# Swap by swap: a minibinder for a Microbulbifer thioesterase

The target is a thioesterase from Microbulbifer.

Target sequence: MSEAPRNLLHQETLAVRWGDMDAFGHINNATYFTYFEQCRCSWLASIYSSGALSSNQGGGPVLLNASANFHLPLVFPASITVSMYGGIPGRSSFNSYYEIRDKDNTDKLYTTGEAKIVWVGQQAGKSMPIPDDIRALLPTA

Starting binder: SRALLHGAINRVMAEHRATGEAVTEIVRLPDDDDDDDDDDDDDNTIRVTASRVPDDDGRPVYRVVIPFSRGFF

Predicted complex (target, then binder):
């Protein structure tokens, strides 16, 4: 059992900033989670032109967890591609997966990441089904 | 908030790199819900762990794991 299917949801390129580096001369480890977040938010914005997921429905996506594996250090200057994938969904959740690669040398994998995304409703603690628009983008079993 | 979490991620990684040991820091986030009774601190804590794990090629990689409480995106 080597892998479950994943669908590519979004890719985004960005230039790392000098101010993102820590005192050791590498991009702060916490900043990678910001790169994942940016990609995730850009993905949702590409689906919904008005931010229909934002607030007035009283519900939306949240993270249950996040993790990252740091394979190679990233240093300024560099341009990176952040890729977001989605796995087979449950009723209210799916696992998202991330890769951060050098824009010009795609064999250079800096970081992989994961985050479990759950849709929660207006009532606190209550999950809701993944919206149909989102479910249609995710793989089937 | 987000700044507390980022500080913890950076601290556990820095300590792990310096010592070679797995490092866990427990972070207590401010209560974002306003209305909770908030006598149960376990619901508002996040455990941030840095460690070294092997990848499929046998090369060590650094791993950070963060479970979240609700309401974070």
């Amino acid at each position: 059992m080597s892998e479950a299917p994943r669908n590519l949801l979004h890719q985004e390129t960005l230039a790392v900033r000098w101010g993102d580096m820590d005192a050791f001369g590498h991009i702060n480890n916490a900043t990678y989670f910001t790169y994942f977040e940016q990609c995730r938010c850009s993905w949702l914005a590409s689906i919904y032109s008005s931010g229909a997921l934002s607030s007035n429905q009283g519900g939306g996506p949240v993270l249950l967890n996040a993790s990252a594996n740091f394979h190679l250090p990233l240093v300024f200057p560099a341009s990176i591609t952040v890729s977001m994938y989605g796995g087979i969904p449950g009723r209210s959740s799916f696992n998202s997966y991330y890769e951060i690669r050098d824009k010009d040398n795609t064999d250079k994998l800096y970081t992989t990441g994961e985050a479990k995304i759950v849709w929660v409703g207006q009532q606190a603690g209550k999950s809701m089904p993944i919206p149909d628009d989102i479910r249609a983008l995710l793989p089937t079993a | 908030s987000r700044a507390l979490l980022h500080g913890a991620i950076n601290r556990v990684m820095a300590e792990h790199r310096a010592t070679g040991e797995a490092v866990t820091e427990i972070v207590r986030l401010p209560d974002d819900d306003d209305d909770d009774d908030d006598d149960d601190d376990d619901d508002n804590t996040i455990r941030v762990t840095a460690s070294r794990v092997p990848d499929d090629d046998g090369r060590p990689v650094y791993r950070v794991v963060i479970p979240f409480s609700r309401g974070f995106f």

All structures here are computed, so every effect on binding is a prediction rather than a measurement.

## Round 1: I9M/V65L

Ile9, on the binder's first helix, rests against the target's Asn29, Ala30 and Phe33, while Val65, on its third strand, meets target Ser67. The I9M/V65L variant's predicted affinity is lower than that of the starting design, which remains the parent.

The model cannot place this variant reliably, so there are no new contacts to read. Both swaps remove a rigid, beta-branched side chain, and either might disturb the fit.

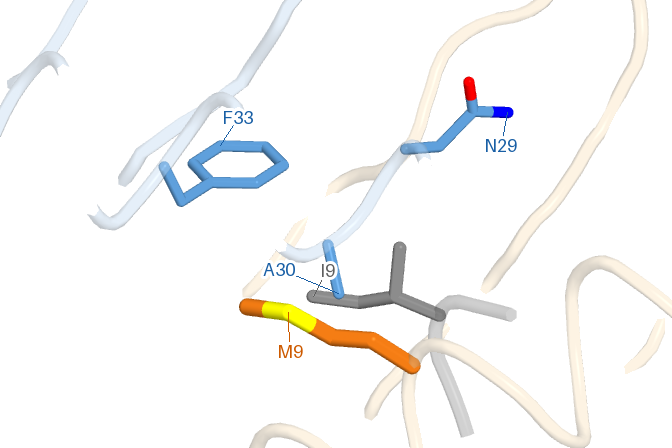
I9M beside target Asn29, Ala30 and Phe33, with the old side chain gray, the new one orange and the target's residues blue. Only one of the repeated predictions is pictured each time, with dashes for its possible hydrogen bonds; the text counts only contacts that most of the models share.

## Round 2: R17K/F72W

The binder's helical Arg17 grazes target Asp22 and Asn29, and Phe72, in its tail, makes a backbone hydrogen bond with target Leu63. With R17K/F72W, modelled binding gets much better, and this becomes the parent.

Trp72 keeps the bond and now packs against Leu63 too. Lys17 only brushes Asn29, and binder Met13 loses contact with target Phe70. The larger ring plausibly helps by burying more hydrophobic surface, though this round cannot separate the swaps.

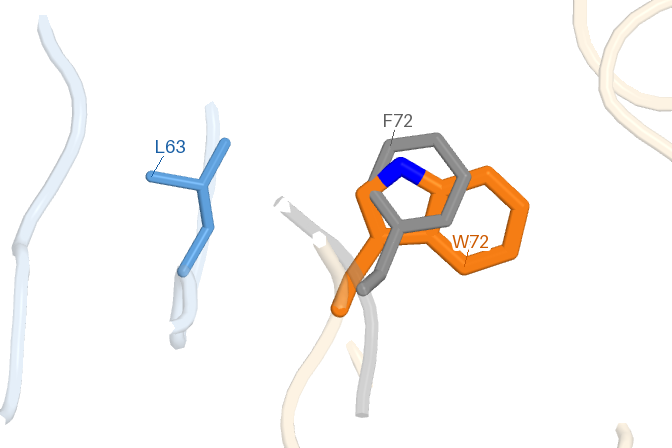
F72W beside target Leu63.

## Round 3: R2K/I9V

On the binder's helix, Arg2 forms a salt bridge with target Glu37, and Ile9 covers target Asn29, Ala30 and Phe33. The prediction for R2K/I9V suggests far poorer binding, so the parent stays.

Lys2 preserves the salt bridge and Val9 has the same neighbors, but binder Trp72 no longer packs against target Leu63. These contacts do not reveal which swap is responsible.

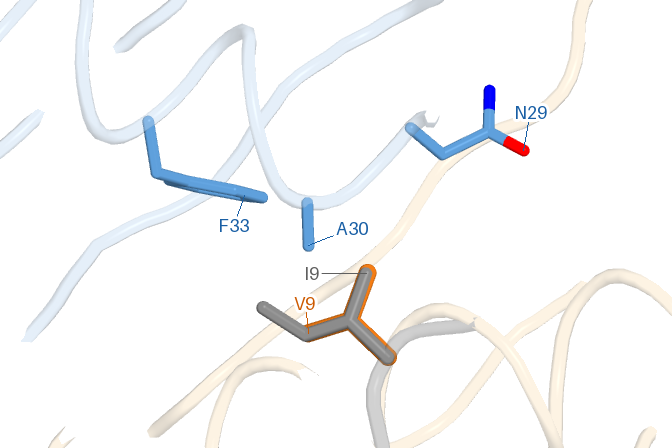
I9V, one of the paired swaps, with target Asn29, Ala30 and Phe33.

## Round 4: I9V

Here I9V comes alone, trimming one carbon from the side chain facing target Asn29, Ala30 and Phe33. Its computed affinity is far below the parent's, and it is dropped.

Val9 still reaches all those residues, so I suspect it simply fills the space less snugly. This swap could account for the previous round's loss by itself, leaving the effect of R2K unknown.

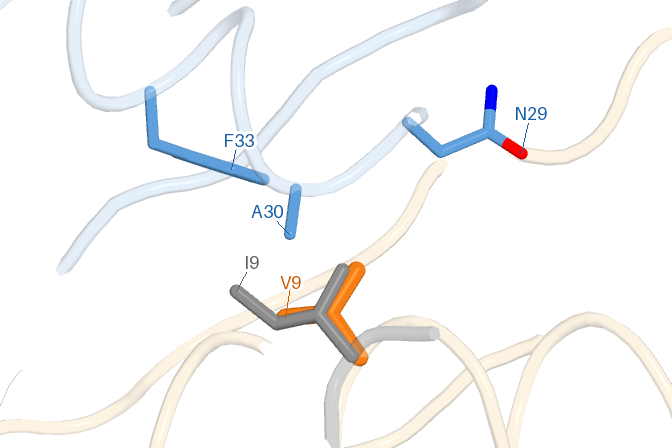
I9V against target Asn29, Ala30 and Phe33.

## Round 5: I9L/V65E

These swaps change binder Ile9, over the target's Phe33 patch, and binder Val65, against target Ser67. When it comes to I9L/V65E, predicted binding gets much worse, and neither swap is kept.

No dependable bound arrangement emerges. Leucine's different branching may fit poorly, or glutamate, charged and less suited to a strand than valine, may unsettle the pairing with the target.

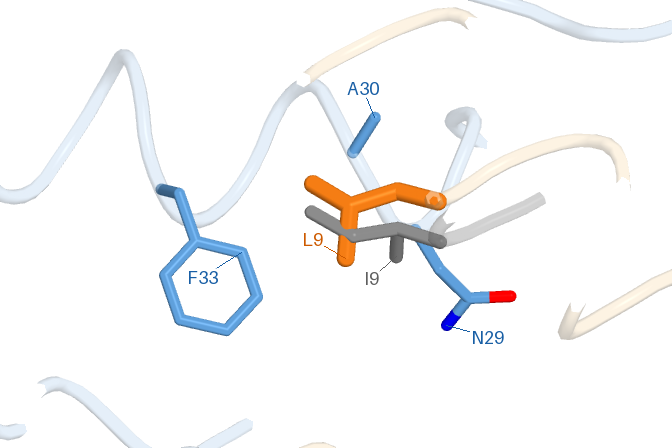
I9L near target Asn29, Ala30 and Phe33.

## Round 6: V61T

Val61, on the binder's third strand, lies against target Asn69 and His71. Modelling V61T suggests much weaker binding, so valine stays.

Thr61 holds His71 but lets go of Asn69. Elsewhere, binder Met13 and Phe73 pick up target Phe70 and Arg40 respectively, while binder Trp72 loses its packing against target Leu63. Threonine has nearly valine's shape, so the cost may lie in partly burying a hydroxyl, or in those distant shifts.

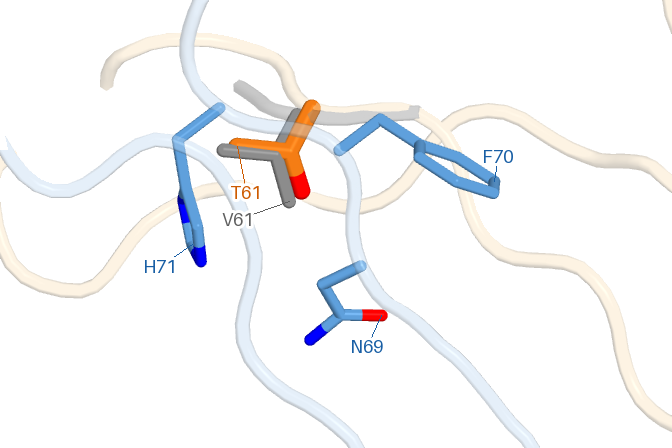
V61T with target Asn69, Phe70 and His71.

## Round 7: W72H

Binder Trp72 engages target Leu63 through both packing and a backbone hydrogen bond. The W72H variant's expected affinity is far lower than the parent's, and tryptophan is retained.

His72 keeps only the hydrogen bond, and binder Phe73 moves onto Leu63 without apparently compensating. Neither histidine nor the original phenylalanine packs there as tryptophan does, which argues that position 72 benefits from a broad, largely nonpolar ring.

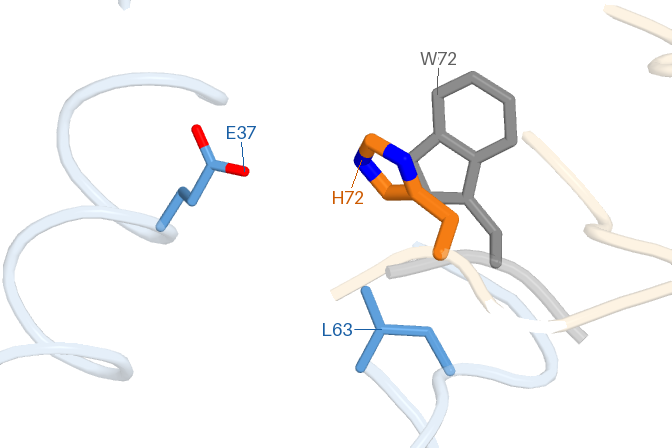
W72H with target Glu37 and Leu63.

## Round 8: H6S/F68M

His6, on the binder's helix, touches target Ala30. Phe68, on its third strand, lies across target Leu63, Leu64 and Asn65, with a backbone bond to Leu64. For H6S/F68M, computed binding gets far worse, and the parent stands.

Ser6 hardly reaches Ala30, and Met68 retains just the backbone bond, although binder Phe73 gains packing and a hydrogen bond with target Arg40. Lost packing at either swapped site could explain the drop.

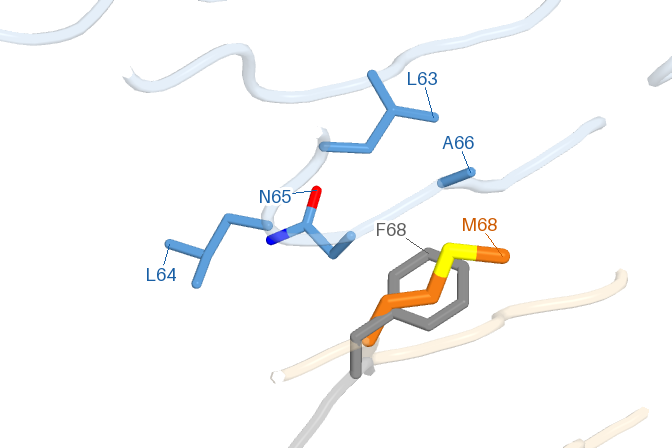
F68M alongside target Leu63, Leu64, Asn65 and Ala66.

## Round 9: I9L/I66V

Binder Ile9 and Ile66 converge on target Phe33 from the helix and third strand, and Ile66 also pairs its backbone with target Ala66. The calculation for I9L/I66V points to much poorer binding, so both swaps are discarded.

The variant's position on the target is uncertain. Reshaping one side chain while shortening the other may loosen the hydrophobic cradle around Phe33.

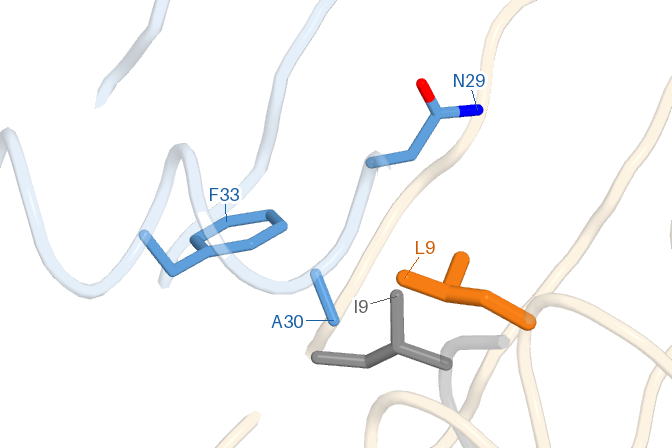
I9L facing target Asn29, Ala30 and Phe33.

## Round 10: M13E/I66L

The binder's helical Met13 leans on target Asn29, while its Ile66 contacts target Phe33 and Ala66. Compared with the parent, M13E/I66L has far lower predicted affinity and goes no further.

Again there is no trustworthy complex to inspect. Glutamate may bring charge into a partly buried spot, and leucine gives up the beta branching that strands favor, but neither effect is isolated.

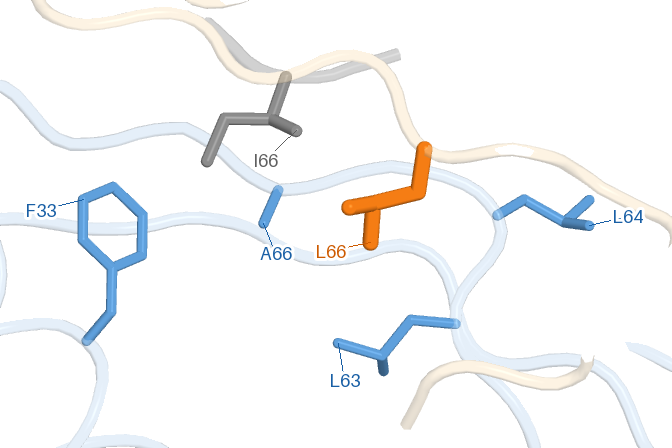
I66L, overlaid on the parent's pose, with target Phe33, Leu63, Leu64 and Ala66.

## Round 11: V61I/W72P

Binder Val61 sits against target Asn69 and His71, and binder Trp72 holds target Leu63. With V61I/W72P, modelled binding gets much worse, leaving the parent in place.

The model settles on no reliable docking. Proline is the natural suspect, lacking both the indole and a backbone NH, but the extra bulk of Ile61 cannot be cleared of blame.

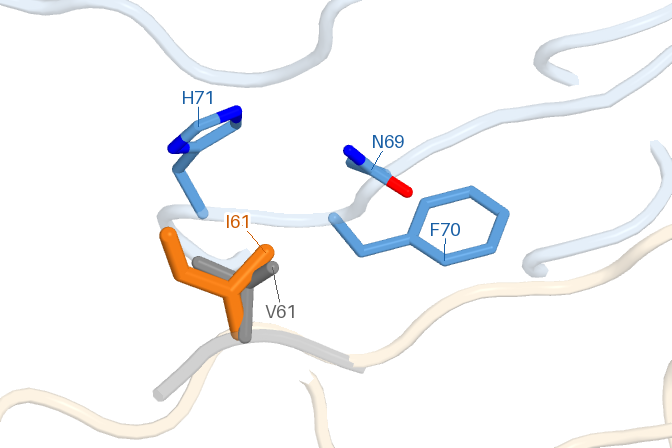
V61I beside target Asn69, Phe70 and His71.

## Round 12: I9M/V53L

Binder Ile9 occupies the target's Phe33 patch, whereas Val53, on the binder's second strand, only skims target Asn69. Evaluating I9M/V53L gives far weaker predicted binding, and the pair is set aside.

The contacts cannot be assigned with confidence. Both variants carrying Met9 lose ground, suggesting that a flexible chain substitutes poorly for isoleucine, though I9M is never tested alone.

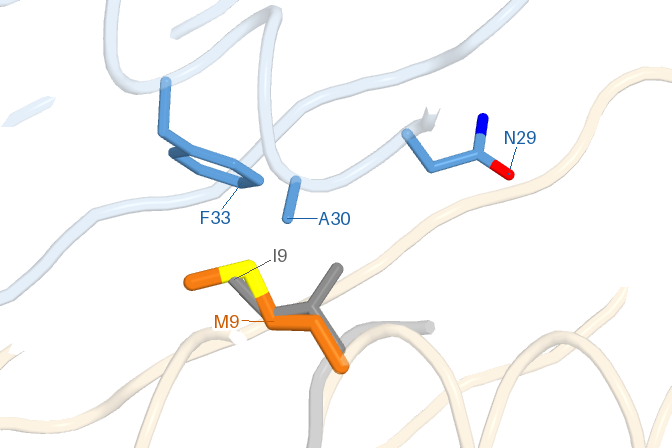
I9M with target Asn29, Ala30 and Phe33.

## Round 13: H16T/F73Q

The binder's helical His16 has no lasting target contact, and its terminal Phe73 rests on target Pro61 and Val62. The H16T/F73Q variant's computed affinity is higher, making it the new parent.

Thr16 stays clear of the target, and Gln73 lightly touches target Glu37, Pro61 and Val62. Binder Met13 and Arg59 gain packing with target Phe70 and Leu72, while binder Val61 and Tyr62 lose theirs with target Asn69 and Phe70, respectively. A polar residue may suit the chain's end, but these mixed changes do not clearly explain the gain or credit either swap.

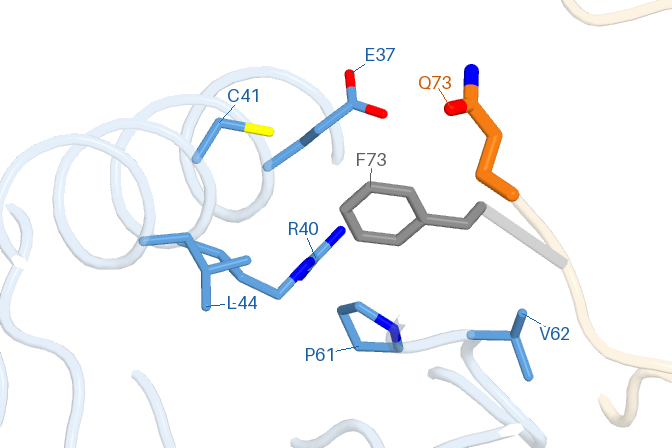
F73Q among target Glu37, Arg40, Cys41, Leu44, Pro61 and Val62.

## Round 14: M13Q/Y62W

Binder Met13 now contacts target Asn29 and Phe70, and Tyr62, on the binder's third strand, pairs with the backbone of Phe70. When it comes to M13Q/Y62W, predicted binding gets far worse, so the parent is unchanged.

Trp62 keeps the bond and adds packing against Phe70, but Gln13 touches only Asn29. Binder Val61 regains target Asn69, and binder Arg59 leaves target Leu72. Together with M13E, this hints that position 13 prefers a nonpolar chain, although both swaps come with partners.

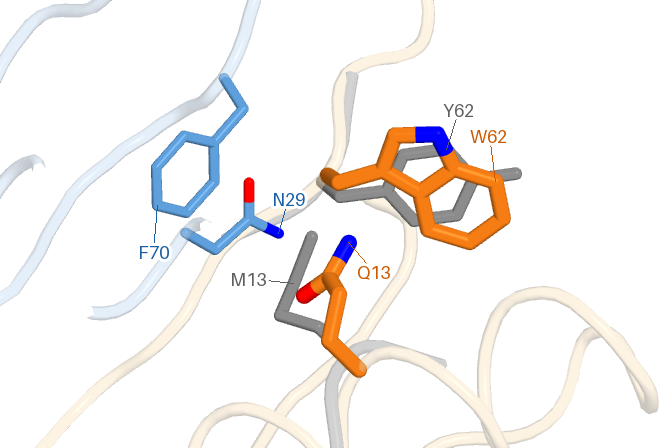
Y62W and M13Q with target Asn29 and Phe70.

## Round 15: P67I

Pro67, in the binder's third strand, makes only glancing contact with target Leu64 and Asn65. Modelling P67I suggests better binding, and the swap joins the parent.

Ile67 touches those residues just as lightly, while binder Val61 recovers target Asn69 and binder Arg59 loses target Leu72. The benefit is probably conformational: proline fits strands poorly, and this one sits between two residues that hydrogen-bond to the target's backbone.

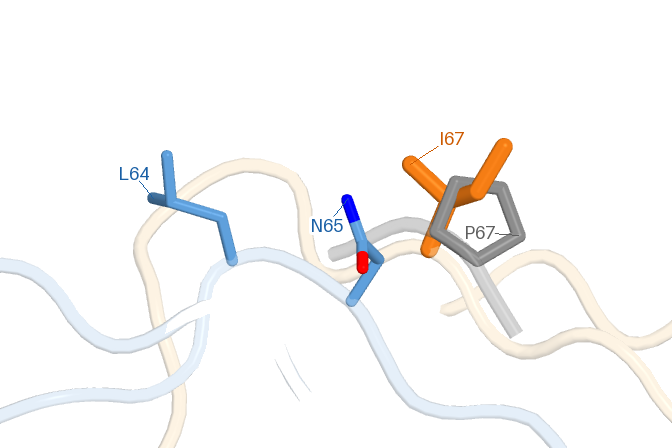
P67I next to target Leu64 and Asn65.

## Round 16: R59P

Arg59, early in the binder's third strand, has no persistent target contact in this parent. The R59P variant's expected affinity is about the same, and arginine stays.

Pro59 is equally uninvolved. Proline is presumably tolerated here because the position lies outside the stretch that pairs with the target.

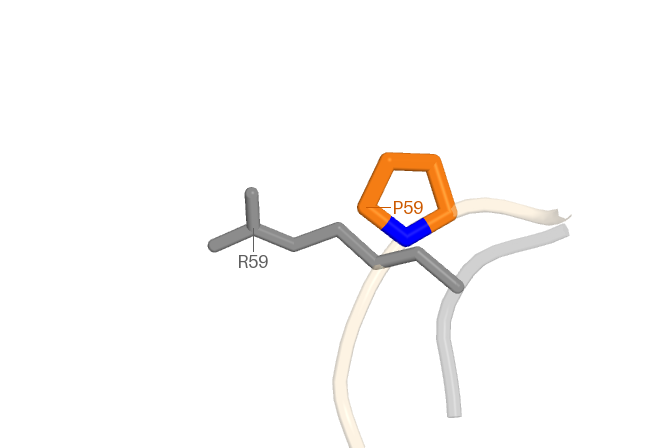
R59P, with no target residue near enough to draw.

## Round 17: F68R

Binder Phe68 spans target Leu63, Leu64 and Asn65 and bonds to the backbone of Leu64. With F68R, computed binding gets worse, so phenylalanine remains.

Arg68 preserves the bond but none of the packing. Binder Trp72 gains target Leu64, and binder Gln73 slips off target Val62. Methionine loses the same packing at position 68, so this leucine-rich surface seems to prefer an aromatic ring to a flexible chain.

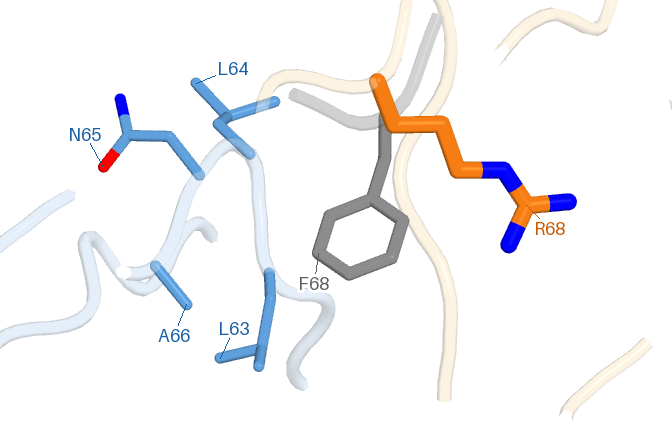
F68R with target Leu63, Leu64, Asn65 and Ala66.

## Round 18: L4R/D31G

Neither Leu4, on the binder's helix, nor Asp31, in one of its loops, consistently touches the target. The prediction for L4R/D31G suggests essentially unchanged binding, and the parent is kept.

Arg4 and Gly31 also stay out of the interface, which probably explains why such different chemistry matters so little.

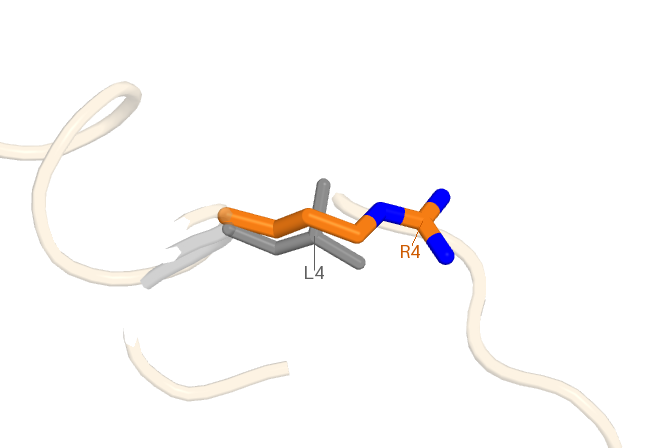
L4R, with no target residue within drawing range.

## What this target wants

The best design carries H16T/R17K/P67I/F72W/F73Q. It is predicted to bind far better than the starting design, through a confidently modelled interface.

Final binder: SRALLHGAINRVMAETKATGEAVTEIVRLPDDDDDDDDDDDDDNTIRVTASRVPDDDGRPVYRVVIIFSRGWQ

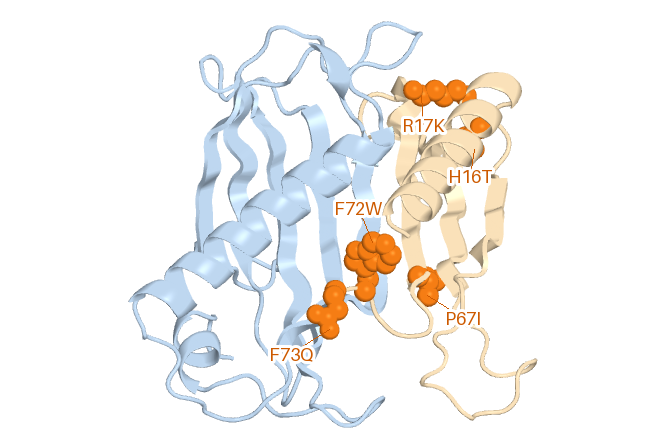
The whole complex, with the target pale blue, the binder pale orange and side chains that differ from the start as orange spheres.

The predictions favor a binder that extends the target's sheet. Binder Tyr62, Val64, Ile66, Phe68 and Trp72 make backbone hydrogen bonds with target Phe70, Ala68, Ala66, Leu64 and Leu63, respectively. Along this edge, the favored binder has valine rather than threonine at 61, a strand-forming residue at 67, and large aromatics at 68 and 72 to cover target Leu63.

Beside the sheet, binder Ile9, Val64 and Ile66 enclose target Phe33, and binder Met13 reaches target Phe70. These sites appear to want closely fitted nonpolar side chains, above all isoleucine at 9. Around them, binder Arg2, Asn10 and Lys17 make polar links to target Glu37, Asn28 and Asn29, and binder Arg63 to target Ser67 and Asn69, though none is tested alone.

The models argue against shortening binder Ile9, replacing the rings at 68 and 72, or leaving proline within the paired strand. Less certainly, they disfavor polar residues at 13 and changes to Ile66. Positions 4, 31 and 59, away from the interface, look much freer to vary.